# Designing an antibody against an OmpA-like domain

Target, an OmpA-like domain-containing protein from Mycolicibacterium diernhoferi: MIAELVKELKACPQARVSITGHTDDTVADAAGIELSARQAKAVADAFIRQGVSADRVTSSGAGATEPIAGNDTEAGRAQNRRVEITVS

Starting antibody Fv, numbered sequentially along each chain: VH: EVQLLESGGGVVQPGGSLRLSCAASGFTFSNYAMNWVRQAPGRGLEWVSAISANGGNTYYADSVKGRFTISRDNSKNTLYLQMNSLRAEDTAVYYCAKVNYEDKRYSTDGPFDYWGQGTLVTVSS VL: DIVMTQSPLSLPVTPGEPASISCRSSQSVLTVGGTSFLDWYLQKPGQSPQLLIYLASKRFSGVPDRFSGSGSGTDFTLKISRVEAEDVGVYYCMQLFLRPLTFGQGTRLEIK

Structure prediction before any mutation:
Amino acid sequence: MIAELVKELKACPQARVSITGHTDDTVADAAGIELSARQAKAVADAFIRQGVSADRVTSSGAGATEPIAGNDTEAGRAQNRRVEITVS
Amino acid sequence: EVQLLESGGGVVQPGGSLRLSCAASGFTFSNYAMNWVRQAPGRGLEWVSAISANGGNTYYADSVKGRFTISRDNSKNTLYLQMNSLRAEDTAVYYCAKVNYEDKRYSTDGPFDYWGQGTLVTVSS
Amino acid sequence: DIVMTQSPLSLPVTPGEPASISCRSSQSVLTVGGTSFLDWYLQKPGQSPQLLIYLASKRFSGVPDRFSGSGSGTDFTLKISRVEAEDVGVYYCMQLFLRPLTFGQGTRLEIK
Repeated sequence: MIAELVKELKACPQARVSITGHTDDTVADAAGIELSARQAKAVADAFIRQGVSADRVTSSGAGATEPIAGNDTEAGRAQNRRVEITVS
Repeated sequence: EVQLLESGGGVVQPGGSLRLSCAASGFTFSNYAMNWVRQAPGRGLEWVSAISANGGNTYYADSVKGRFTISRDNSKNTLYLQMNSLRAEDTAVYYCAKVNYEDKRYSTDGPFDYWGQGTLVTVSS
Repeated sequence: DIVMTQSPLSLPVTPGEPASISCRSSQSVLTVGGTSFLDWYLQKPGQSPQLLIYLASKRFSGVPDRFSGSGSGTDFTLKISRVEAEDVGVYYCMQLFLRPLTFGQGTRLEIK
């Protein structure tokens, strides 16, 4: 998965990758922002290790502030626990 | 100086409603998340609810979820707690608490650097 | 929920002597980044709580240096190097790692 995105990024030198980590709402914000930022950073480092220039890779943690599903069920919480990768 | 003043407490029957207010001054209210914490008479502290600085994120303890609504009006420097379907176990002093974390832009819950003086809610049949 | 357990629950001390309060969490409140999300609060008689220590060991502004926090993960300690009369009250630890935020039962510090 990362290797395929790296091939796309090398084929398009102007493209950039943005990586955002997310938690569900059971993690309090201070811990969640730190944890999700570290998760995103680890993914960003994997892109860089595979040859993507560091100035083309950004990462951040959003904690629980950007849910994509309801947090009232475990199924929704599982969807919110994610790392999003956006190529632009 | 930071000041937080709760009001709106009183005696209410089970099933009743109350709306608590917390008037804030001495800081830029809209920059800080706010929480409600309660203390039953002779008991310890219990976290109740949190709201982000812009009001976009809210969180509740399971014991109050669906019955209480936290809100804020940043133009009036005021935090609110609407309490519906009150039960005897909701009897407590309710404190509003200001969040202060080193990166305050992204924290909704604790640490709590300033607390109000509290307002008593008594739910009695 | 993370359960916070304090000991002792009652702590009589002589002024000028040290005091130590223990707080244990039912699971770790330490992130992989090395931060422990644990606060200490003091509630003096007739007053609302006040922040003493945050992130396990950082003193809040204006808190005297006789107060110190230590510990990591699951075991935390608040120490007062020399107890003064104004230190009387109930001390609470609180974890802010998972929602709901949870407090210990409190430790009542009294002058004997």

All structures and binding changes here are computed predictions, not laboratory measurements.

## 1. Heavy Asp109Leu and light Phe97Leu

Q: In CDR-H3, heavy Asp109 touches target Ala28 and hydrogen-bonds to the Asp29 backbone, despite their like charges. In CDR-L3, light Phe97 rests against target Ala31 and Leu35 and shares a backbone hydrogen bond with Ala28. What happens to predicted binding if both become leucine?

A: It gets much weaker, so the starting design remains the baseline. No reliable pose emerges. Losing either a polar anchor or aromatic packing could be responsible.

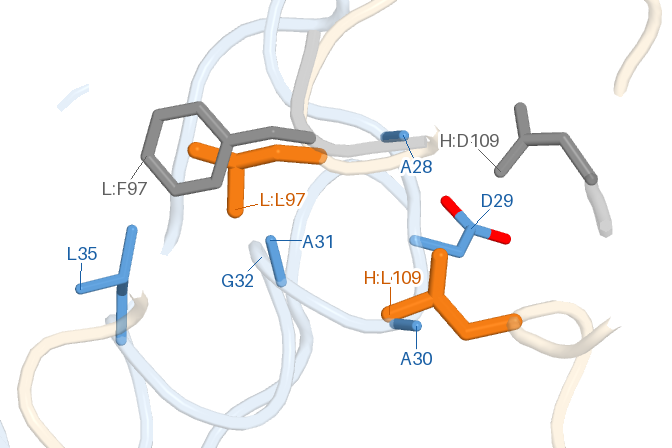
Heavy Asp109Leu and light Phe97Leu overlaid on the earlier pose near target Ala28, Asp29, Ala31 and Leu35, with old side chains gray, new ones orange and target residues blue. These views use one predicted model apiece and draw its polar contacts as dashes; the discussion ignores those that don't recur across predictions.

## 2. Light Phe37Glu

Q: Light Phe37, in CDR-L1, lies against Ala30 and Ala31 of a target helix. Is glutamate here a predicted improvement or regression?

A: A regression, and the baseline stays. The pose is uncertain, but a carboxylate probably suits neither these nonpolar alanines nor nearby target Glu34.

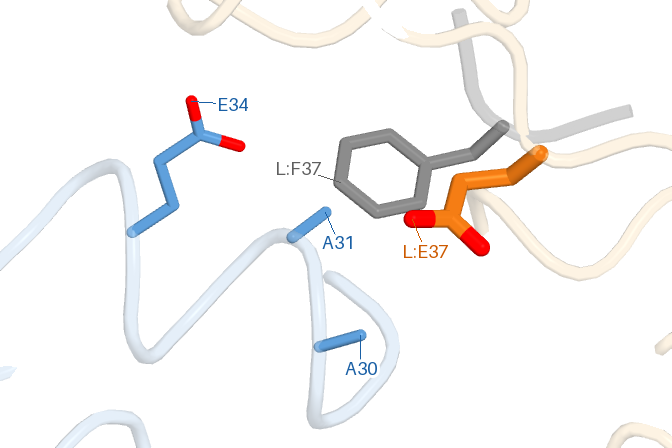
Light Phe37Glu with target Ala30, Ala31 and Glu34.

## 3. Heavy Tyr59Leu

Q: Heavy Tyr59, in CDR-H2, leans on Asp25 in a target loop. Is predicted binding lower or higher with leucine?

A: Much lower, so the mutation is dropped. The model cannot place the antibody confidently. Leucine may lack the reach or flat face that this contact needs.

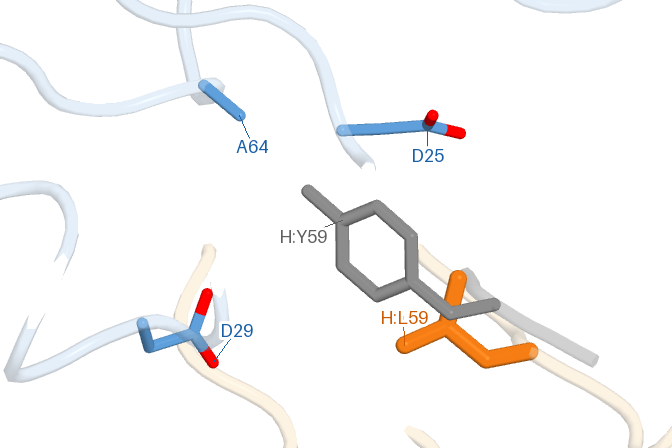
Heavy Tyr59Leu with target Asp25, Asp29 and Ala64.

## 4. Light Thr35Arg

Q: Light Thr35, in CDR-L1, hydrogen-bonds to target Glu34. What happens to modelled binding if we go with arginine?

A: It weakens, and threonine stays. Opposite charges look attractive, but no dependable pose results. Arginine may be too long to replace a short-range hydrogen bond.

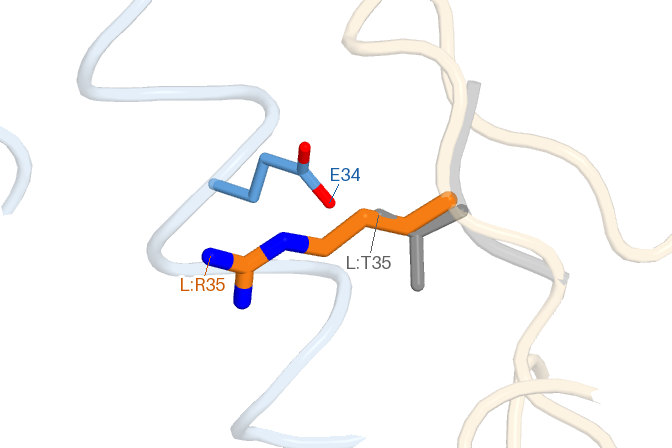
Light Thr35Arg with target Glu34.

## 5. Light Phe37Tyr

Q: Light Phe37 covers target Ala30 and Ala31. Is tyrosine a predicted improvement or regression over the baseline?

A: An improvement, and this candidate becomes the baseline. The ring keeps both contacts, while the new hydroxyl allows hydrogen bonds to target Glu34 and the Ala30 backbone. Light Thr35 loses its bond to Glu34, and heavy Asn57 now engages target Thr65. Unlike glutamate, tyrosine adds polarity while preserving the packing, which likely explains the gain.

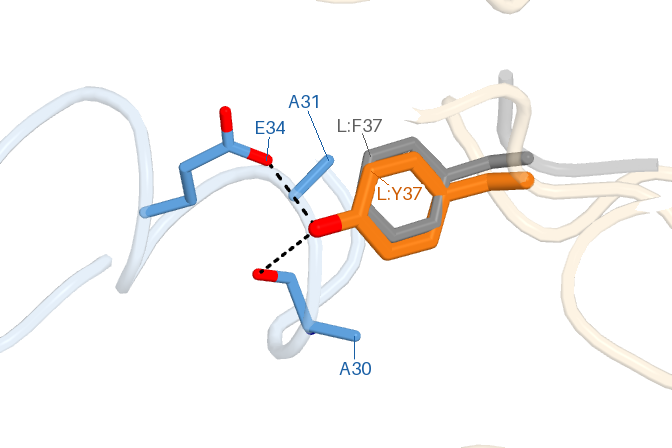
Light Phe37Tyr with target Ala30, Ala31 and Glu34.

## 6. Light Leu98Arg

Q: Light Leu98, in CDR-L3, sits against Val27 in the target loop. Is binding expected to be lower or higher with arginine?

A: Lower, so the baseline holds. Arginine still touches Val27 and adds packing and a hydrogen bond with target Thr26, but heavy Asn57 lets go of target Thr65. A charged side chain may be a poorer partner for valine.

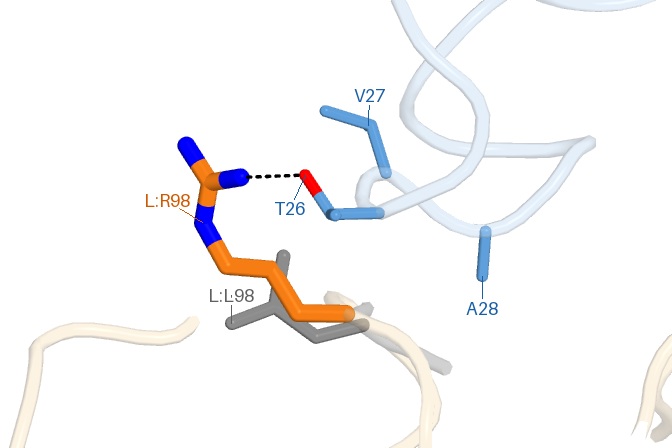
Light Leu98Arg with target Thr26, Val27 and Ala28.

## 7. Heavy Asn57Gly and light Leu98Ser

Q: Heavy Asn57, in CDR-H2, touches target Thr65 and hydrogen-bonds to its backbone, while light Leu98 meets target Val27. What happens to predicted binding with glycine and serine, respectively?

A: It falls sharply, and neither mutation is kept. There is no trustworthy pose. Both mutations shorten contacting side chains, and this candidate alone cannot separate their effects.

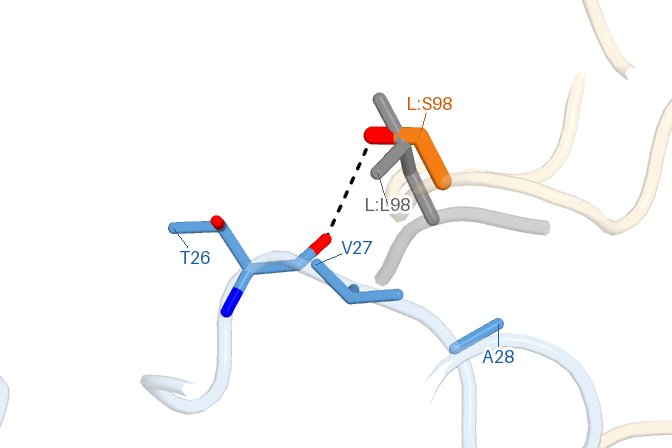
Light Leu98Ser with target Thr26, Val27 and Ala28.

## 8. Light Leu98Ser

Q: Now only light Leu98, the partner of target Val27, changes. Is serine a predicted improvement or regression?

A: A large regression, again without a settled pose, so leucine stays. Serine is damaging even with heavy Asn57 intact, probably because it is too small and polar to cover Val27.

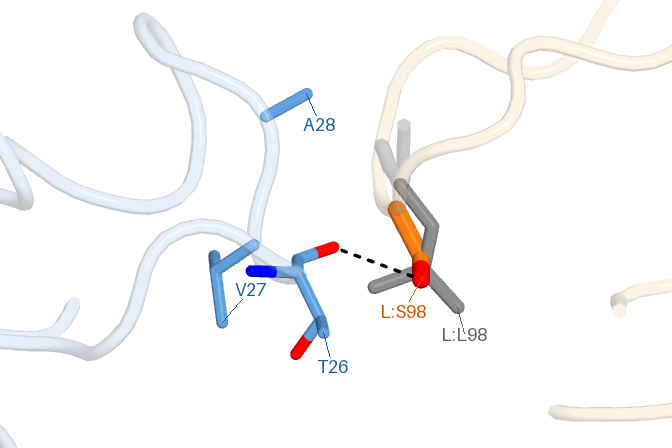
Light Leu98Ser beside target Thr26, Val27 and Ala28.

## 9. Heavy Ser107Ala

Q: Heavy Ser107, in CDR-H3, only grazes target Asp29, Ala30 and Ile33. Is computed binding lower or higher with alanine?

A: Higher, and the mutation joins the baseline. Alanine just brushes Asp29 and Ile33, so contacts do not explain the gain. A small nonpolar group may simply sit more comfortably here.

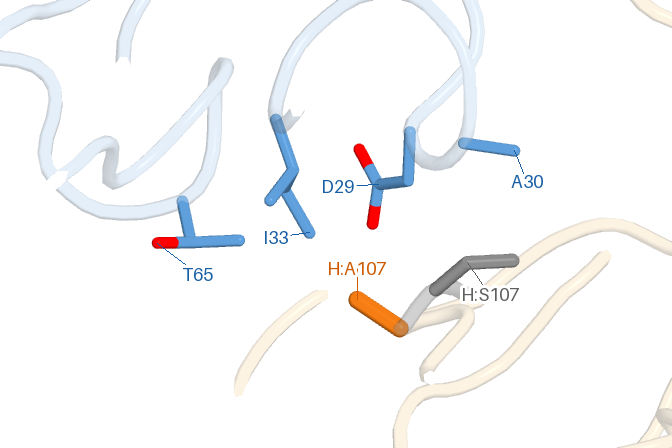
Heavy Ser107Ala with target Asp29, Ala30, Ile33 and Thr65.

## 10. Light Gly33Ser

Q: Light Gly33, in CDR-L1, makes faint contact with Glu34 and Arg38 on the target helix. What happens to predicted binding if we go with serine?

A: It gets much weaker, so glycine stays. Serine hydrogen-bonds to Glu34, but heavy Asn57 loses target Thr65 and heavy Asp109 loses its packing on target Ala28. Adding a side chain may distort the loop or shift the whole antibody.

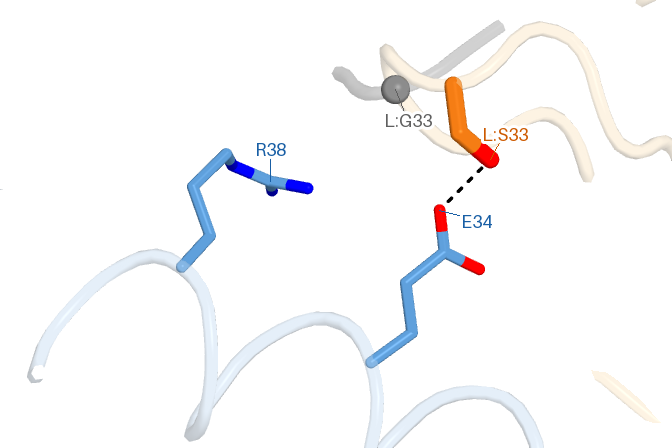
Light Gly33Ser with target Glu34 and Arg38.

## 11. Heavy Tyr106Arg and light Leu98Trp

Q: In the baseline, heavy Tyr106 of CDR-H3 contacts target Ala30, and light Leu98 contacts target Val27. Are arginine and tryptophan, respectively, a predicted improvement or regression?

A: An improvement, and both are carried forward. Heavy Arg106 forms a salt bridge with target Glu66, and light Trp98 keeps a large hydrophobic surface against Val27, although heavy Thr108 loses its packing on target Asp29. Either mutation could be helping, since neither is tested alone.

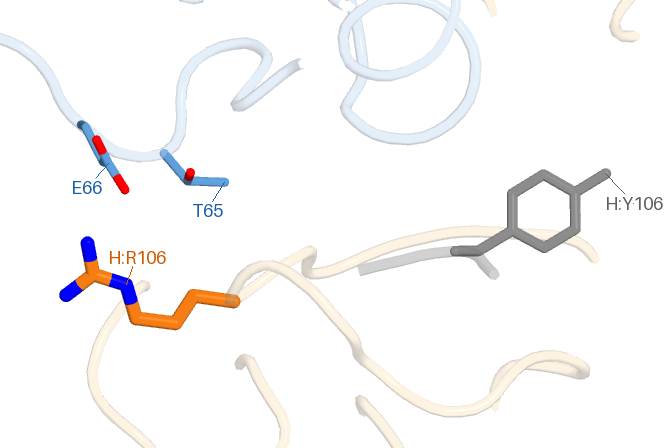
Heavy Tyr106Arg with target Thr65 and Glu66, the old binder overlaid on the new pose.

## 12. Heavy Arg105Pro

Q: Heavy Arg105, in CDR-H3, hydrogen-bonds to target Ser60, touches Ala62, bonds through its backbone to Thr65 and forms a salt bridge with Glu66. Is predicted binding lower or higher with proline?

A: Neither; it is essentially the same, and the baseline stays. Proline makes no lasting target contact, but heavy Lys104 now reaches target Ile33, and heavy Arg106 settles against target Thr65 and Glu66. These neighbours may make up the loss.

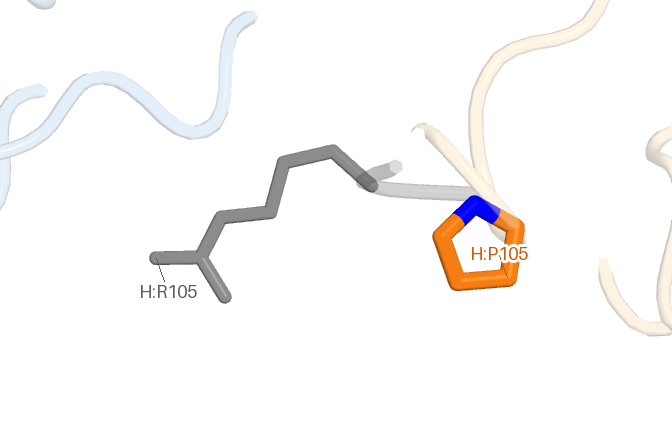
Heavy Arg105Pro, with the old binder overlaid on the new pose and no target residue near enough to draw.

## 13. Heavy Ala107Arg

Q: Heavy Ala107 now rests against target Asp29. What happens to modelled binding if we go with arginine?

A: It weakens, so alanine stays. Arginine touches both Asp29 and target Ile33 but forms no salt bridge. Its bulk may crowd the site without any reward for its charge.

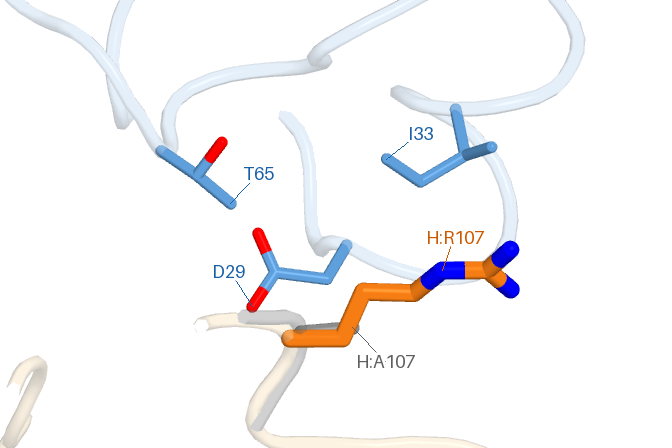
Heavy Ala107Arg with target Asp29, Ile33 and Thr65.

## 14. Light Gly33Val

Q: Light Gly33 still only skims target Glu34 and Arg38. Is valine a predicted improvement or regression?

A: A regression, and it is not kept. Valine presses against both residues, and light Thr35 regains its hydrogen bond to Glu34. With polar and nonpolar replacements both faring worse despite new local contacts, the loop probably needs glycine's small size or backbone freedom.

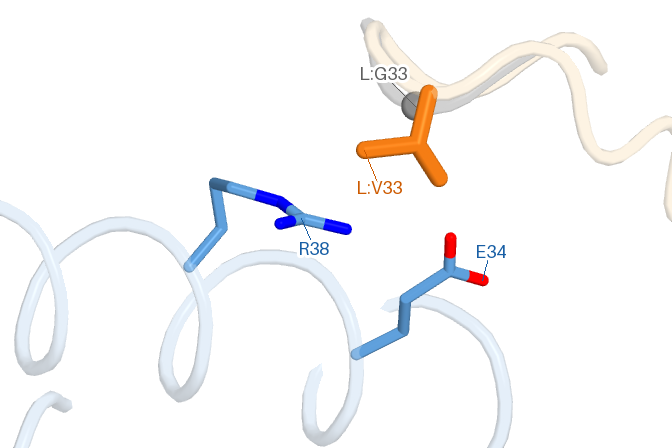
Light Gly33Val with target Glu34 and Arg38.

## 15. Light Leu96Phe

Q: Light Leu96, in CDR-L3, lies just within reach of target Ala28, Ala30 and Ala31. Is binding expected to be lower or higher with phenylalanine?

A: Neither; it is about level, and the baseline is unchanged. The ring lies against Ala30, but light Tyr37 loses its hydrogen bond to that residue's backbone. The two effects may cancel.

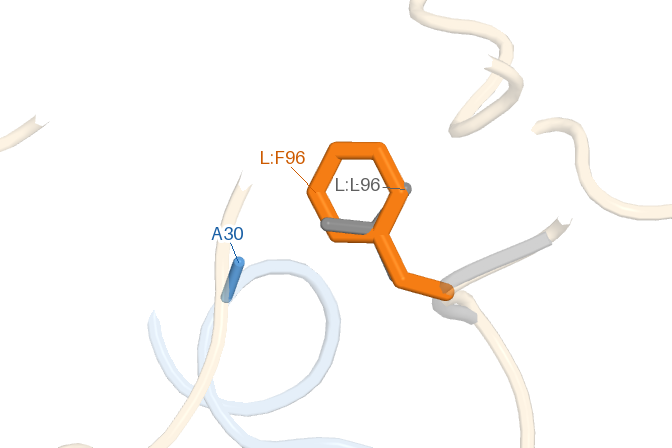
Light Leu96Phe with target Ala30.

## 16. Heavy Arg105Phe and heavy Ala107Gly

Q: Heavy Arg105 contacts target Ser60, Ala62, Thr65 and Glu66, while heavy Ala107 touches target Asp29. What happens to predicted binding with phenylalanine and glycine, respectively?

A: It gets weaker, and both are dropped. Phenylalanine only brushes target Ile33, and glycine grazes Asp29 and Ile33. Since proline was tolerated at heavy 105, losing arginine's contacts is unlikely to be the whole reason. A poorly placed ring or a looser loop could contribute.

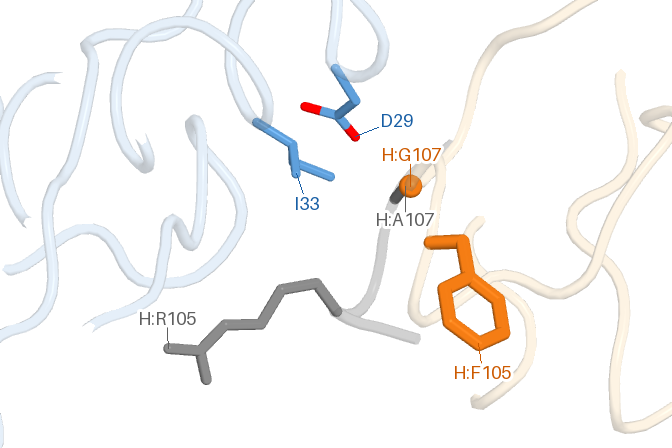
Heavy Arg105Phe and Ala107Gly with target Asp29 and Ile33, the old binder overlaid on the new pose.

## What this target wants

The best design is candidate 11, carrying heavy Tyr106Arg and Ser107Ala with light Phe37Tyr and Leu98Trp. Its interface is modelled confidently, and its predicted binding is far better than the starting design's.

Final sequence: VH: EVQLLESGGGVVQPGGSLRLSCAASGFTFSNYAMNWVRQAPGRGLEWVSAISANGGNTYYADSVKGRFTISRDNSKNTLYLQMNSLRAEDTAVYYCAKVNYEDKRRATDGPFDYWGQGTLVTVSS VL: DIVMTQSPLSLPVTPGEPASISCRSSQSVLTVGGTSYLDWYLQKPGQSPQLLIYLASKRFSGVPDRFSGSGSGTDFTLKISRVEAEDVGVYYCMQLFWRPLTFGQGTRLEIK

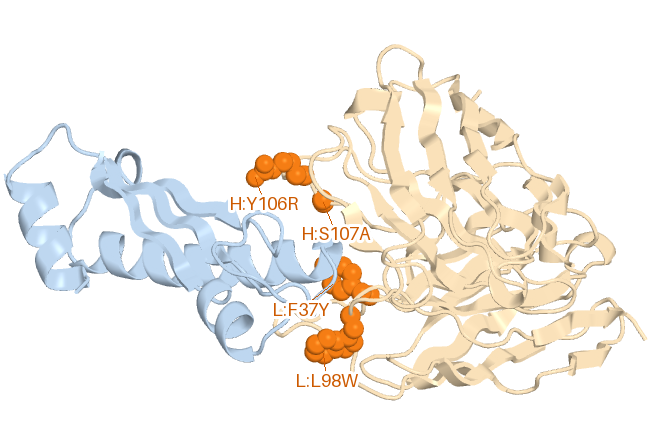
The final complex, with the target pale blue, the antibody pale orange and the mutated side chains as orange spheres.

Along the target loop and helix from Asp25 to Leu35, the predictions favor hydrophobic packing framed by hydrogen bonds. Light 37 does best with tyrosine, covering target Ala30 and Ala31 while bonding to Glu34. Light 98 suits a large hydrophobic side chain against target Val27, and heavy 107 suits alanine beside target Asp29.

The best model also keeps light Phe97 against target Ala31 and Leu35, and light Thr31 bonded to target Glu34. Light Arg99 grips the target backbone from Asp25 to Val27 and pairs with Asp29, which heavy Thr108 and Asp109 also hydrogen-bond. None of these five is tested alone. Heavy Arg105 and Arg106 meet target Glu66 with positive charge, though Arg105 appears replaceable by proline.

The predictions argue against a side chain at light 33, glutamate at light 37, serine or arginine at light 98, and leucine in place of heavy Tyr59. They also disfavor arginine at light 35 and heavy 107, despite the acidic target residues nearby. An extra contact is not enough on its own, so check what each mutation costs elsewhere in the interface.